Substitutions in an antibody Fv against an ArsR family regulator

The target is an ArsR family transcriptional regulator from Nocardioidaceae: MHDPEHQRAADFFRTLGHPTRMRILELLAVRDHAVHEMLEALDAEPSNLSHQLAVLRRAGLVASRRQDGEVVYSATVPEASKLVAAARAIVGDLSGRGRA

The starting Fv, with its heavy chain (HC) and light chain (LC) each numbered sequentially, is: VH: QVQLLESGGKLVKPGGSLRLSCAASGFTFSLSLMIWIRQAPGKGLEWISYILFSNSIKIYADSLMGRFTISRDNAKNSLYLQMNSLRTEDTAVYYCARMVYSFDSSSSGNGYFDHWGQGTLVTVSS VL: DIVMTQSPLSLPVTPGEPASISCRSSQSRSSYYRSRLREWYLQKPGQSPQLLIYLLSNRASGVPDRFSGSGSGTDFTLKISRVEAEDAGVYYCMQFSSKPYTFGGGTKVEIK

Backbone model:
């Protein structure tokens, strides 16, 4: 590895490389959410949401805390949601060119 | 330079449907969160729904869920509100607004509505 | 639902005098971060609402420094140190901490 900065960035993109994880990051950029709020907003299966939150938590992209008997999640890097949005815009542009 | 312009408000009979539009310019629409808020004549403000960066995540006031659908078309810089099964109590000026969030000293995201459109009047009357 | 109760409902003010508007939320068990998701909006006559204060105390861009926000727990206050004629309108507090997100009933500030 000649460039550890790019390797770290690549690992970060691999962590983002899941539709549910992208949606979690976008949702948490708005504000903190309790698990039940995320289940409702994402229309997600509980076991899948729990798994994806664990992946994000291990990567340091979300944090959890217990508050008033609830587990509440927050984004540690809220700007990650803007990266997800930019990726979606790029993919949209590429799809438009493919049709031409 | 941020501009939001609502359109589509008109007189509709109870039980009818109506689609509102909000045309956006002066900012990168696809990187902004969007919201609908309404105000009945002589009354206060009521939140309806907001939508994140795509049609993938939509949040509704529970009392309106099932009748109203928020959507966006990022290629056209446009936000929409589809309203079905309209009732007289849905009579209001409907505003779209841009929601932004802050990354200040908090790790939590914080949404607020820094630019609002001029509104479009929906009247539901027989 | 979190009910946002504003007082007073009507506030006649002489130009140059201070004004204070209170907002109380019905729920006291918010986290520190959720308790700071409080905003103030002004709707001038015939206009759409405009943001004044976000995150409890931050002034939005272009808002004069005579406007200040503060609060803790369930109680929030907007203060105008010296009211001017262009400050007339209806002021709304808002909570963005728990769905449904709700506004206060409004405070009409009138210039005498």
């Amino acid at each position: 590895m000649h460039d550890p900065e790019h390797q770290r960035a690549a690992d970060f993109f691999r962590t983002l490389g899941h539709p549910t994880r992208m949606r979690i990051l976008e949702l948490l950029a708005v504000r903190d959410h309790a698990v039940h709020e995320m289940l409702e907003a994402l229309d997600a299966e509980p076991s899948n949401l729990s798994h994806q939150l664990a992946v994000l938590r291990r990567a340091g992209l979300v944090a959890s805390r217990r508050q008033d008997g609830e587990v509440v999640y927050s984004a540690t890097v809220p700007e990650a949601s803007k990266l997800v949005a930019a990726a979606r815009a790029i993919v949209g542009d590429l799809s438009g060119r493919g049709r031409a | 330079q941020v501009q939001l312009l609502e359109s589509g408000g008109k007189l509709v009979k109870p039980g009818g449907s109506l689609r509102l539009s909000c045309a956006a310019s002066g900012f990168t629409f696809s990187l902004s969160l969007m919201i609908w808020i309404r105000q009945a004549p002589g009354k206060g403000l009521e939140w309806i729904s907001y939508i994140l960066f795509s049609n993938s995540i939509k949040i509704y006031a529970d009392s309106l869920m099932g009748r109203f659908t928020i959507s966006r078309d990022n290629a056209k810089n446009s936000l929409y509100l589809q309203m079905n099964s309209l009732r007289t109590e849905d009579t209001a000026v409907y505003y779209c607004a841009r929601m932004v969030y802050s990354f200040d000293s908090s790790s939590s995201g914080n949404g607020y509505f820094d630019h609002w459109g001029q509104g479009t009047l929906v009247t539901v009357s027989s | 639902d979190i009910v946002m109760t504003q007082s007073p409902l009507s506030l006649p003010v002489t130009p140059g005098e201070p004004a204070s508007i209170s907002c109380r939320s019905s729920q006291s068990r918010s986290s520190y971060y959720r308790s700071r998701l409080r905003e103030w909006y002004l709707q001038k006559p015939g206009q759409s609402p405009q943001l004044l204060i976000y995150l409890l105390s931050n002034r939005a861009s272009g808002v004069p420094d005579r406007f200040s926000g503060s609060g803790s727990g369930t109680d929030f206050t907007l203060k105008i140190s010296r009211v001017e004629a262009e400050d007339a309108g209806v002021y709304y507090c808002m909570q963005f901490s728990s769905k449904p997100y709700t506004f206060g009933g409004g405070t009409k500030v009138e210039i005498k």

All structures and binding effects described here are inferred by computation, not observed in experiments.

Step 1 combines HC L52I with LC F96L, and computed binding drops sharply. In the starting design, HC Leu52 in CDR-H2 packs against target Glu26 and Val30, and LC Phe96 in CDR-L3 also touches Val30. The variant cannot be placed reliably on the target. Both substitutions preserve hydrophobicity, so shape may matter around Val30, although either could be responsible.

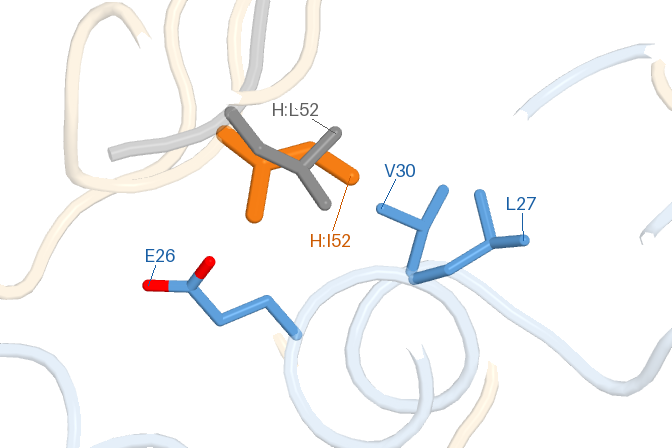
HC L52I beside target Glu26, Leu27 and Val30, with the old side chain in gray, the new one in orange and target residues in blue. Only one of the repeated predictions is pictured each time, with dashes for its possible hydrogen bonds; the text goes by what most predictions agree on, which may be fewer bonds.

Step 2 makes LC R29S, F96Q and S97D, for a large predicted loss. LC Arg29 and Ser97 originally just graze target Asp68 and Arg31, respectively, while LC Phe96 rests on target Val30. Polar glutamine may be a poor partner for that valine, but no dependable binding arrangement emerges to test the idea. The starting design remains the parent.

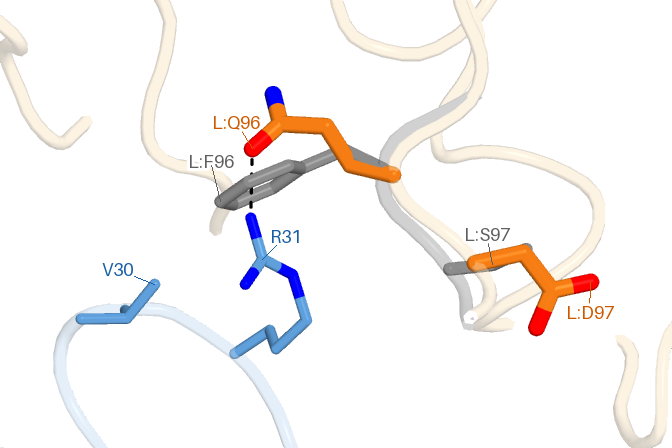
LC F96Q and S97D near target Val30 and Arg31.

Step 3 introduces HC G109H in CDR-H3, and the modelled interaction gets stronger. Glycine only brushes target Ala29, Val30 and Arg31, whereas histidine packs against Arg31. A side chain here probably fills space that glycine leaves empty. This variant becomes the parent.

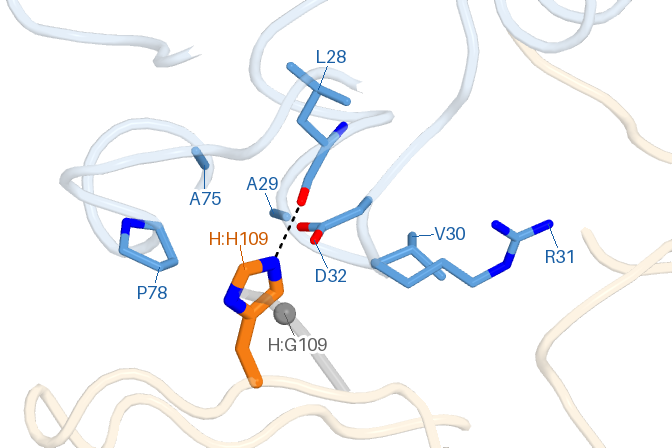
HC G109H with target residues Leu28 through Asp32, Ala75 and Pro78.

With HC F53M, HC S105P and LC L56V in step 4, computed binding goes down. HC Phe53 lies against target Glu26 and Ala85, which methionine scarcely reaches. The other two positions have no persistent target contact before or after. Losing the ring's broad packing surface is a plausible cause, though it is not tested alone, and the parent stays.

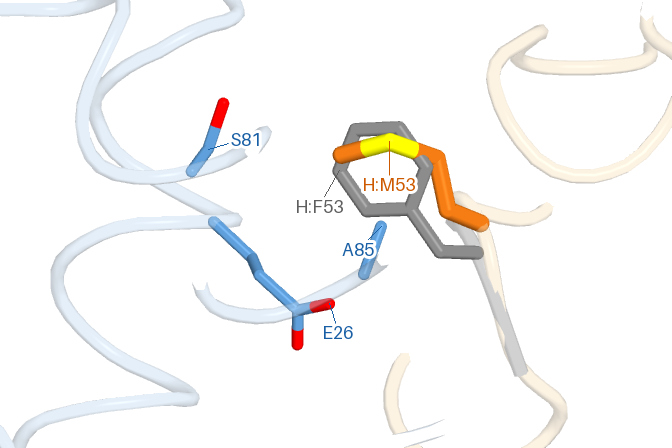
HC F53M near target Glu26, Ser81 and Ala85.

Step 5 pairs HC L31N with HC S105P, and the predicted effect is strongly negative. HC Leu31 in CDR-H1 covers Ala85 and Ala86 on a target helix. Asparagine gives up that packing and only grazes target Arg88, while HC Pro105 stays clear of the target. HC Phe53 picks up Arg88, evidently without compensating. An amide seems ill suited to a patch of alanine methyl groups.

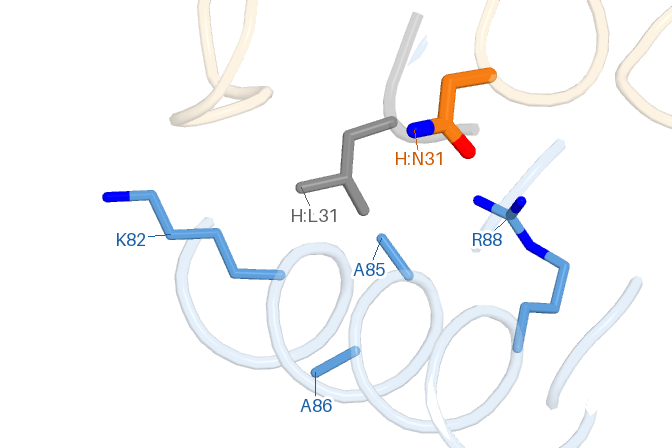
HC L31N with target Lys82, Ala85, Ala86 and Arg88.

In step 6, HC L31N, HC H109N and LC S97N together weaken the modelled interaction. LC Asn97 gains a hydrogen bond involving backbone with target Arg31. However, HC Asn31 retains only a glancing contact with target Ala85, and HC Asn109 lacks the histidine's packing on target Arg31. HC Phe53 also trades target Ala85 for Arg88, which HC Ser54 releases. The lost packing may outweigh the new bond.

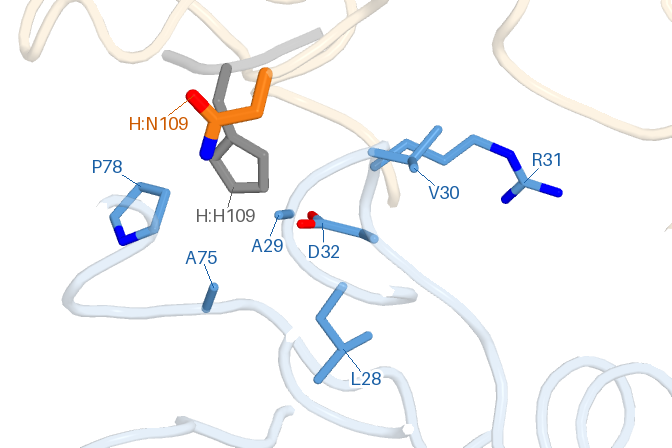
HC H109N with target residues Leu28 through Asp32, Ala75 and Pro78.

Step 7 brings together HC F53M, S105P and N110G, giving a predicted loss. The Fv shifts on the target. HC Met53 packs on target Ser81 and Ala85, leaving the Glu26 contact that phenylalanine makes, and HC Leu31 slides from target Ala85 to Lys82. HC Gly110, like the asparagine before it, touches the target only lightly, and HC Pro105 makes no lasting contact. With so much rearranged, no single cause stands out.

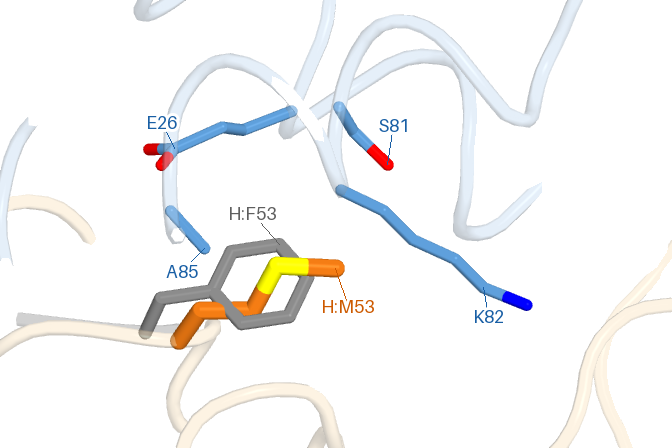
HC F53M beside target Glu26, Ser81, Lys82 and Ala85.

Step 8 makes HC N110G, HC G111A and LC F96M, and computed binding goes up. HC Gly110 still only skims target Val30 and Arg31, but HC Ala111 forms a backbone-to-backbone hydrogen bond with Val30, which the former glycine merely brushed. LC Met96 exchanges phenylalanine's packing on target Val30 for a backbone-mediated hydrogen bond with Arg31.

Nearby, HC His109 now bonds to the backbone of target Ala29, HC Met99 packs on target Val30, and HC Tyr101 reaches target Pro78. CDR-H3 appears to seat better against the end of the target helix, where backbone groups can be free to accept hydrogen bonds. The credit belongs to the set, and all three substitutions pass into the new parent.

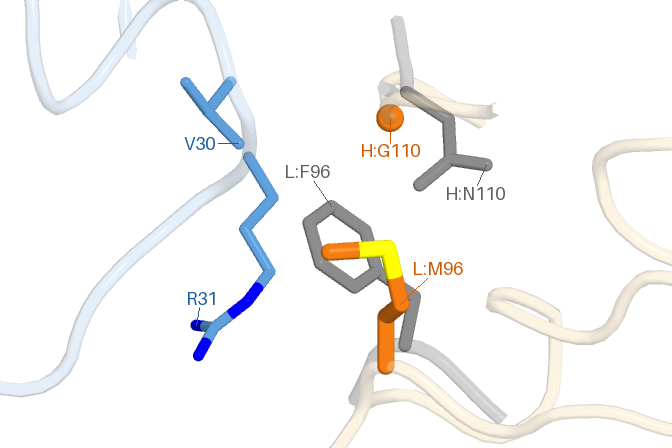
HC N110G and LC F96M near target Val30 and Arg31.

For step 9, HC L31Y, the predicted effect is negative. Tyrosine covers target Ala85 and Ala86 just as leucine does, but HC Tyr101 loses its packing on target Pro78 and Lys82, even as HC His109 gains a bond to the backbone of target Leu28. The larger ring may unsettle neighboring CDR-H3, so the parent keeps leucine.

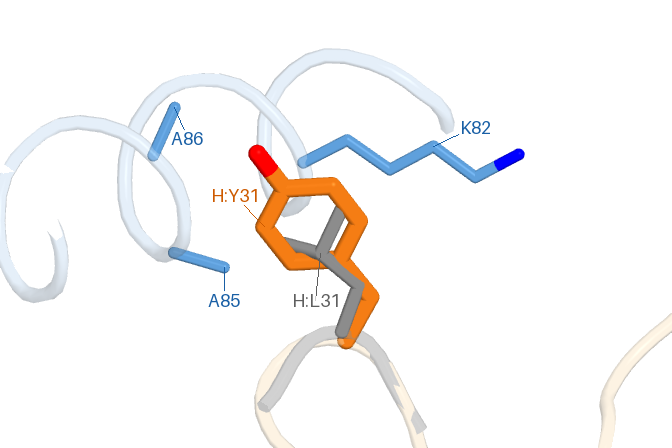
HC L31Y with target Lys82, Ala85 and Ala86.

Step 10 combines HC F53Y, HC I59F and LC Y101T, and the modelled interaction gets weaker. HC Tyr53 holds target Glu26 and Ala85 while swapping Ser81 for Arg88, and HC Phe59 adds target Leu27 to the existing Ala41 contact. LC Thr101, however, loses both the packing and the hydrogen bond that tyrosine makes with target Arg31, probably because it is too short. HC Ser56 also loses its backbone-mediated bond with target Arg23. These losses could explain the result, and none of the substitutions is kept.

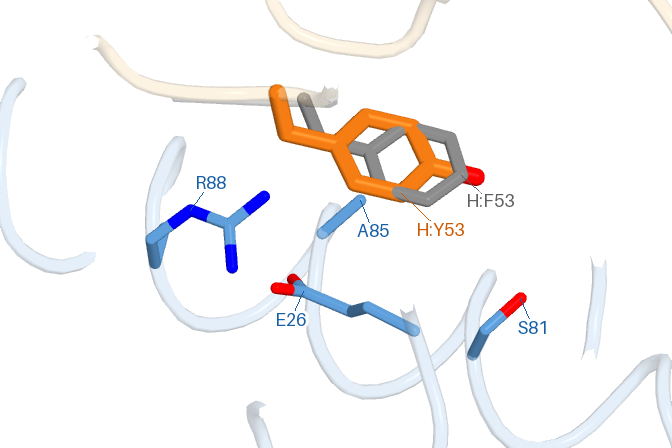
HC F53Y near target Glu26, Ser81, Ala85 and Arg88.

Step 11 pairs HC Y101L with HC H109N, for a predicted gain. HC Tyr101 packs on target Ala29, Pro78 and Lys82 and hydrogen bonds to Ser81, whereas leucine settles on Ala29 and Val30, a good chemical match for an aliphatic side chain. HC Asn109 keeps the histidine's contact with target Pro78 and moves the backbone bond from target Ala29 to Leu28. HC Phe103 takes up target Lys82, while HC Met99 leaves target Val30.

Both substitutions enter the parent. H109N is also part of the predicted loss in step 6, so either its surroundings matter or its companions drive the outcomes.

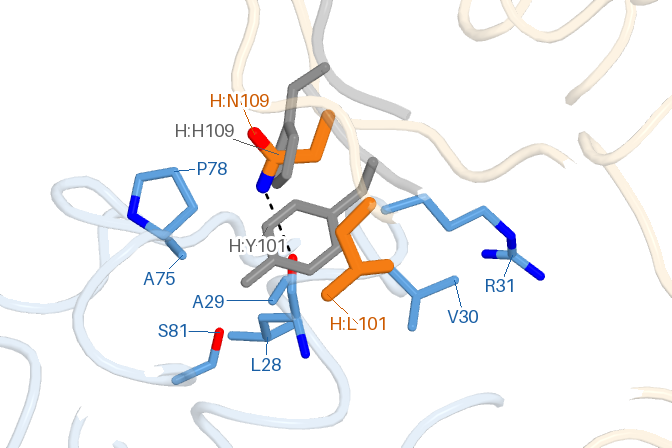
HC H109N and Y101L with target residues Leu28 through Arg31, Ala75, Pro78 and Ser81.

Step 12 tests HC L31N alone, and computed binding goes down. The packing on target Ala85 and Ala86 disappears, leaving asparagine with no stable contact. Smaller adjustments occur in CDR-H3 and the LC, including loss of the contact between LC Tyr33 and target Gln67. This isolates a cost suspected in steps 5 and 6 and supports a nonpolar residue at HC position 31.

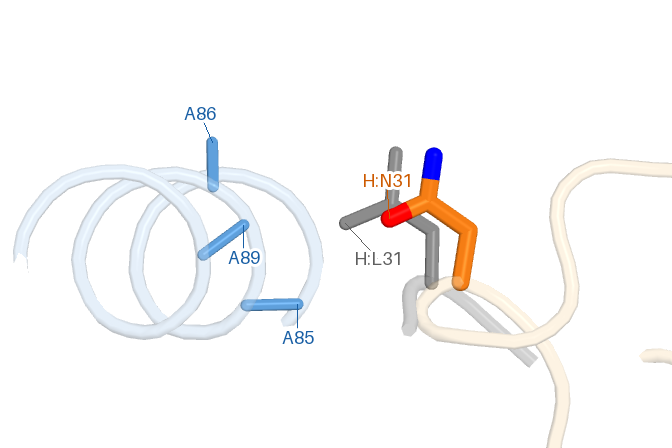
HC L31N beside target Ala85, Ala86 and Ala89.

Step 13 makes HC S54D, HC S56Q and LC Y33M, and the predicted effect is negative. HC Asp54 hardly touches target Arg88, where serine packs. HC Gln56 loses the hydrogen bonds that serine makes with target Arg23. LC Met33 only grazes target Gln67, whereas tyrosine lies across Gln67 and Val72 on the target's strands. Each substitution loosens a contact, so any of them may contribute.

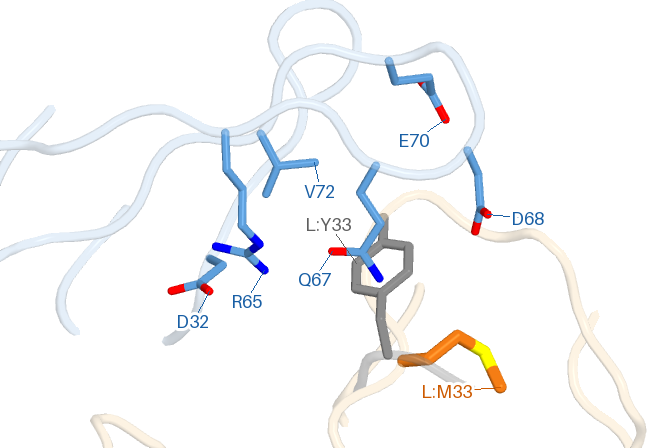
LC Y33M with target Asp32, Arg65, Gln67, Asp68, Glu70 and Val72.

With HC S105P alone in step 14, computed binding is essentially unchanged. Neither serine nor proline keeps a contact with the target, although HC Phe103 lets go of target Lys82. The parent is retained. This tolerance suggests that the predicted losses in steps 4, 5 and 7 come mainly from the accompanying substitutions, though the parent there is different.

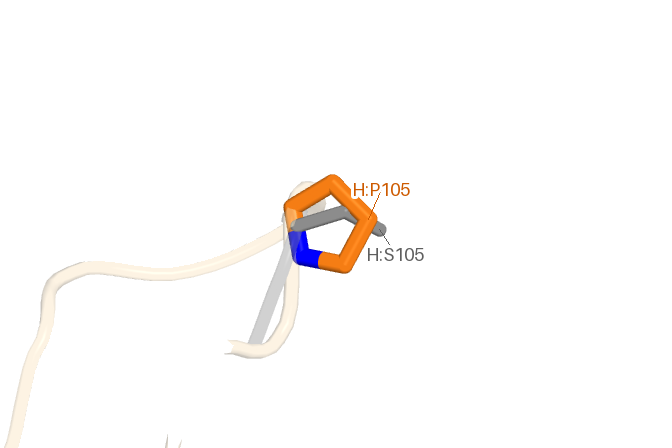
HC S105P, with no target residue close enough to be drawn.

Step 15 introduces HC L52F, and the modelled interaction gets weaker. In the parent, HC Leu52 packs on target Glu26. Phenylalanine extends this to Leu27 and Val30, and HC Met99 regains target Val30. The contacts do not explain the outcome, but they show that touching more of the target need not help. Leucine stays.

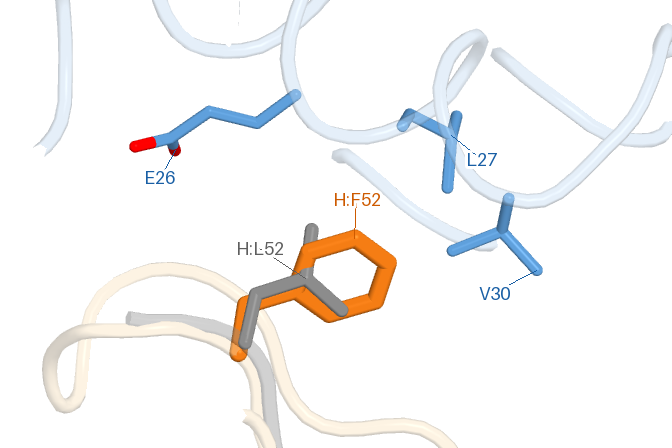
HC L52F near target Glu26, Leu27 and Val30.

In step 16, HC S54D on its own gives a predicted loss. Aspartate replaces serine's packing on target Arg88 with a salt bridge, but HC Ser56 loses a hydrogen bond to target Arg23 and LC Tyr33 leaves target Gln67. Exposed salt bridges often contribute little because both charges must shed water. With no such bridge forming in step 13, aspartate seems an unreliable trade for serine.

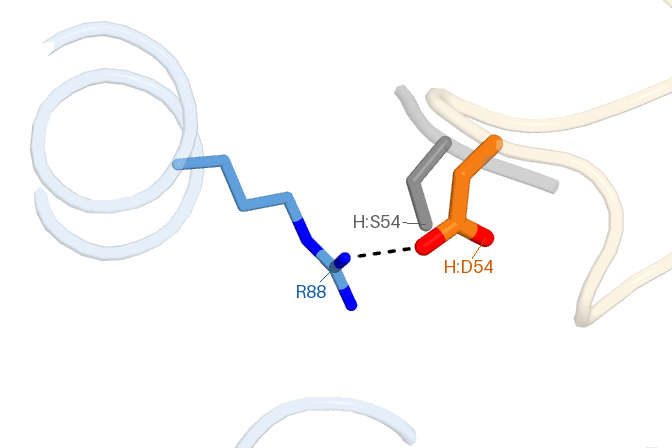
HC S54D beside target Arg88.

The best design overall is the parent from step 11. It carries HC Y101L, G109N, N110G and G111A together with LC F96M, has a confidently modelled interface, and shows a large predicted gain over the start.

Its sequence is: VH: QVQLLESGGKLVKPGGSLRLSCAASGFTFSLSLMIWIRQAPGKGLEWISYILFSNSIKIYADSLMGRFTISRDNAKNSLYLQMNSLRTEDTAVYYCARMVLSFDSSSSNGAYFDHWGQGTLVTVSS VL: DIVMTQSPLSLPVTPGEPASISCRSSQSRSSYYRSRLREWYLQKPGQSPQLLIYLLSNRASGVPDRFSGSGSGTDFTLKISRVEAEDAGVYYCMQMSSKPYTFGGGTKVEIK

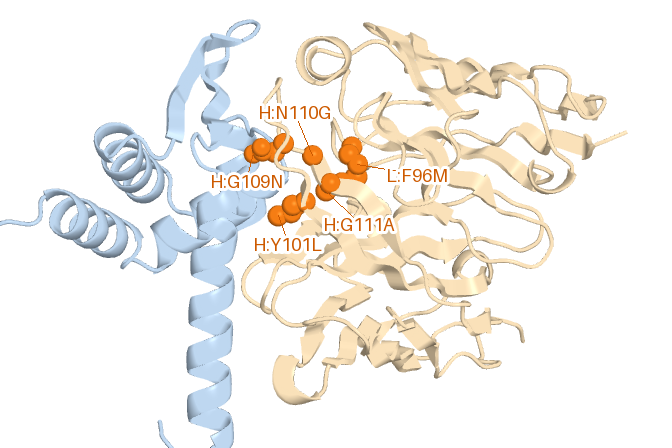
The whole final complex, with the target in pale blue, the Fv in pale orange and side chains that differ from the start as orange spheres.

The predictions favor a binder that combines compact hydrophobic packing with backbone hydrogen bonds around target Leu28 through Arg31. In CDR-H3, that means leucine at HC 101 against target Ala29 and Val30, asparagine at HC 109 bonding to the backbone of target Leu28, and glycine and alanine at HC 110 and 111. In the best design, HC Gly110 supplies the backbone bond to target Val30. LC Met96 and Tyr101 hydrogen bond with target Arg31. Most of these choices are supported as combinations.

Around that center, the predictions favor leucine at HC 31 over target Ala85 and Ala86, and leucine at HC 52 against target Glu26. Less directly, they support phenylalanine at HC 53, a small hydrogen-bonding serine at HC 56 for target Arg23, and tyrosine at LC 33 on target Gln67 and Val72. HC Phe103 on target Pro78, Glu79 and Lys82, and the salt bridges from LC Arg34 and Lys99 to acidic target residues, also carry the interface but are not varied. HC 105 tolerates proline without predicted benefit. The changes to avoid, by these predictions, are asparagine or tyrosine at HC 31, phenylalanine at HC 52 and aspartate at HC 54, even where the new side chain offers extra packing or a complementary charge.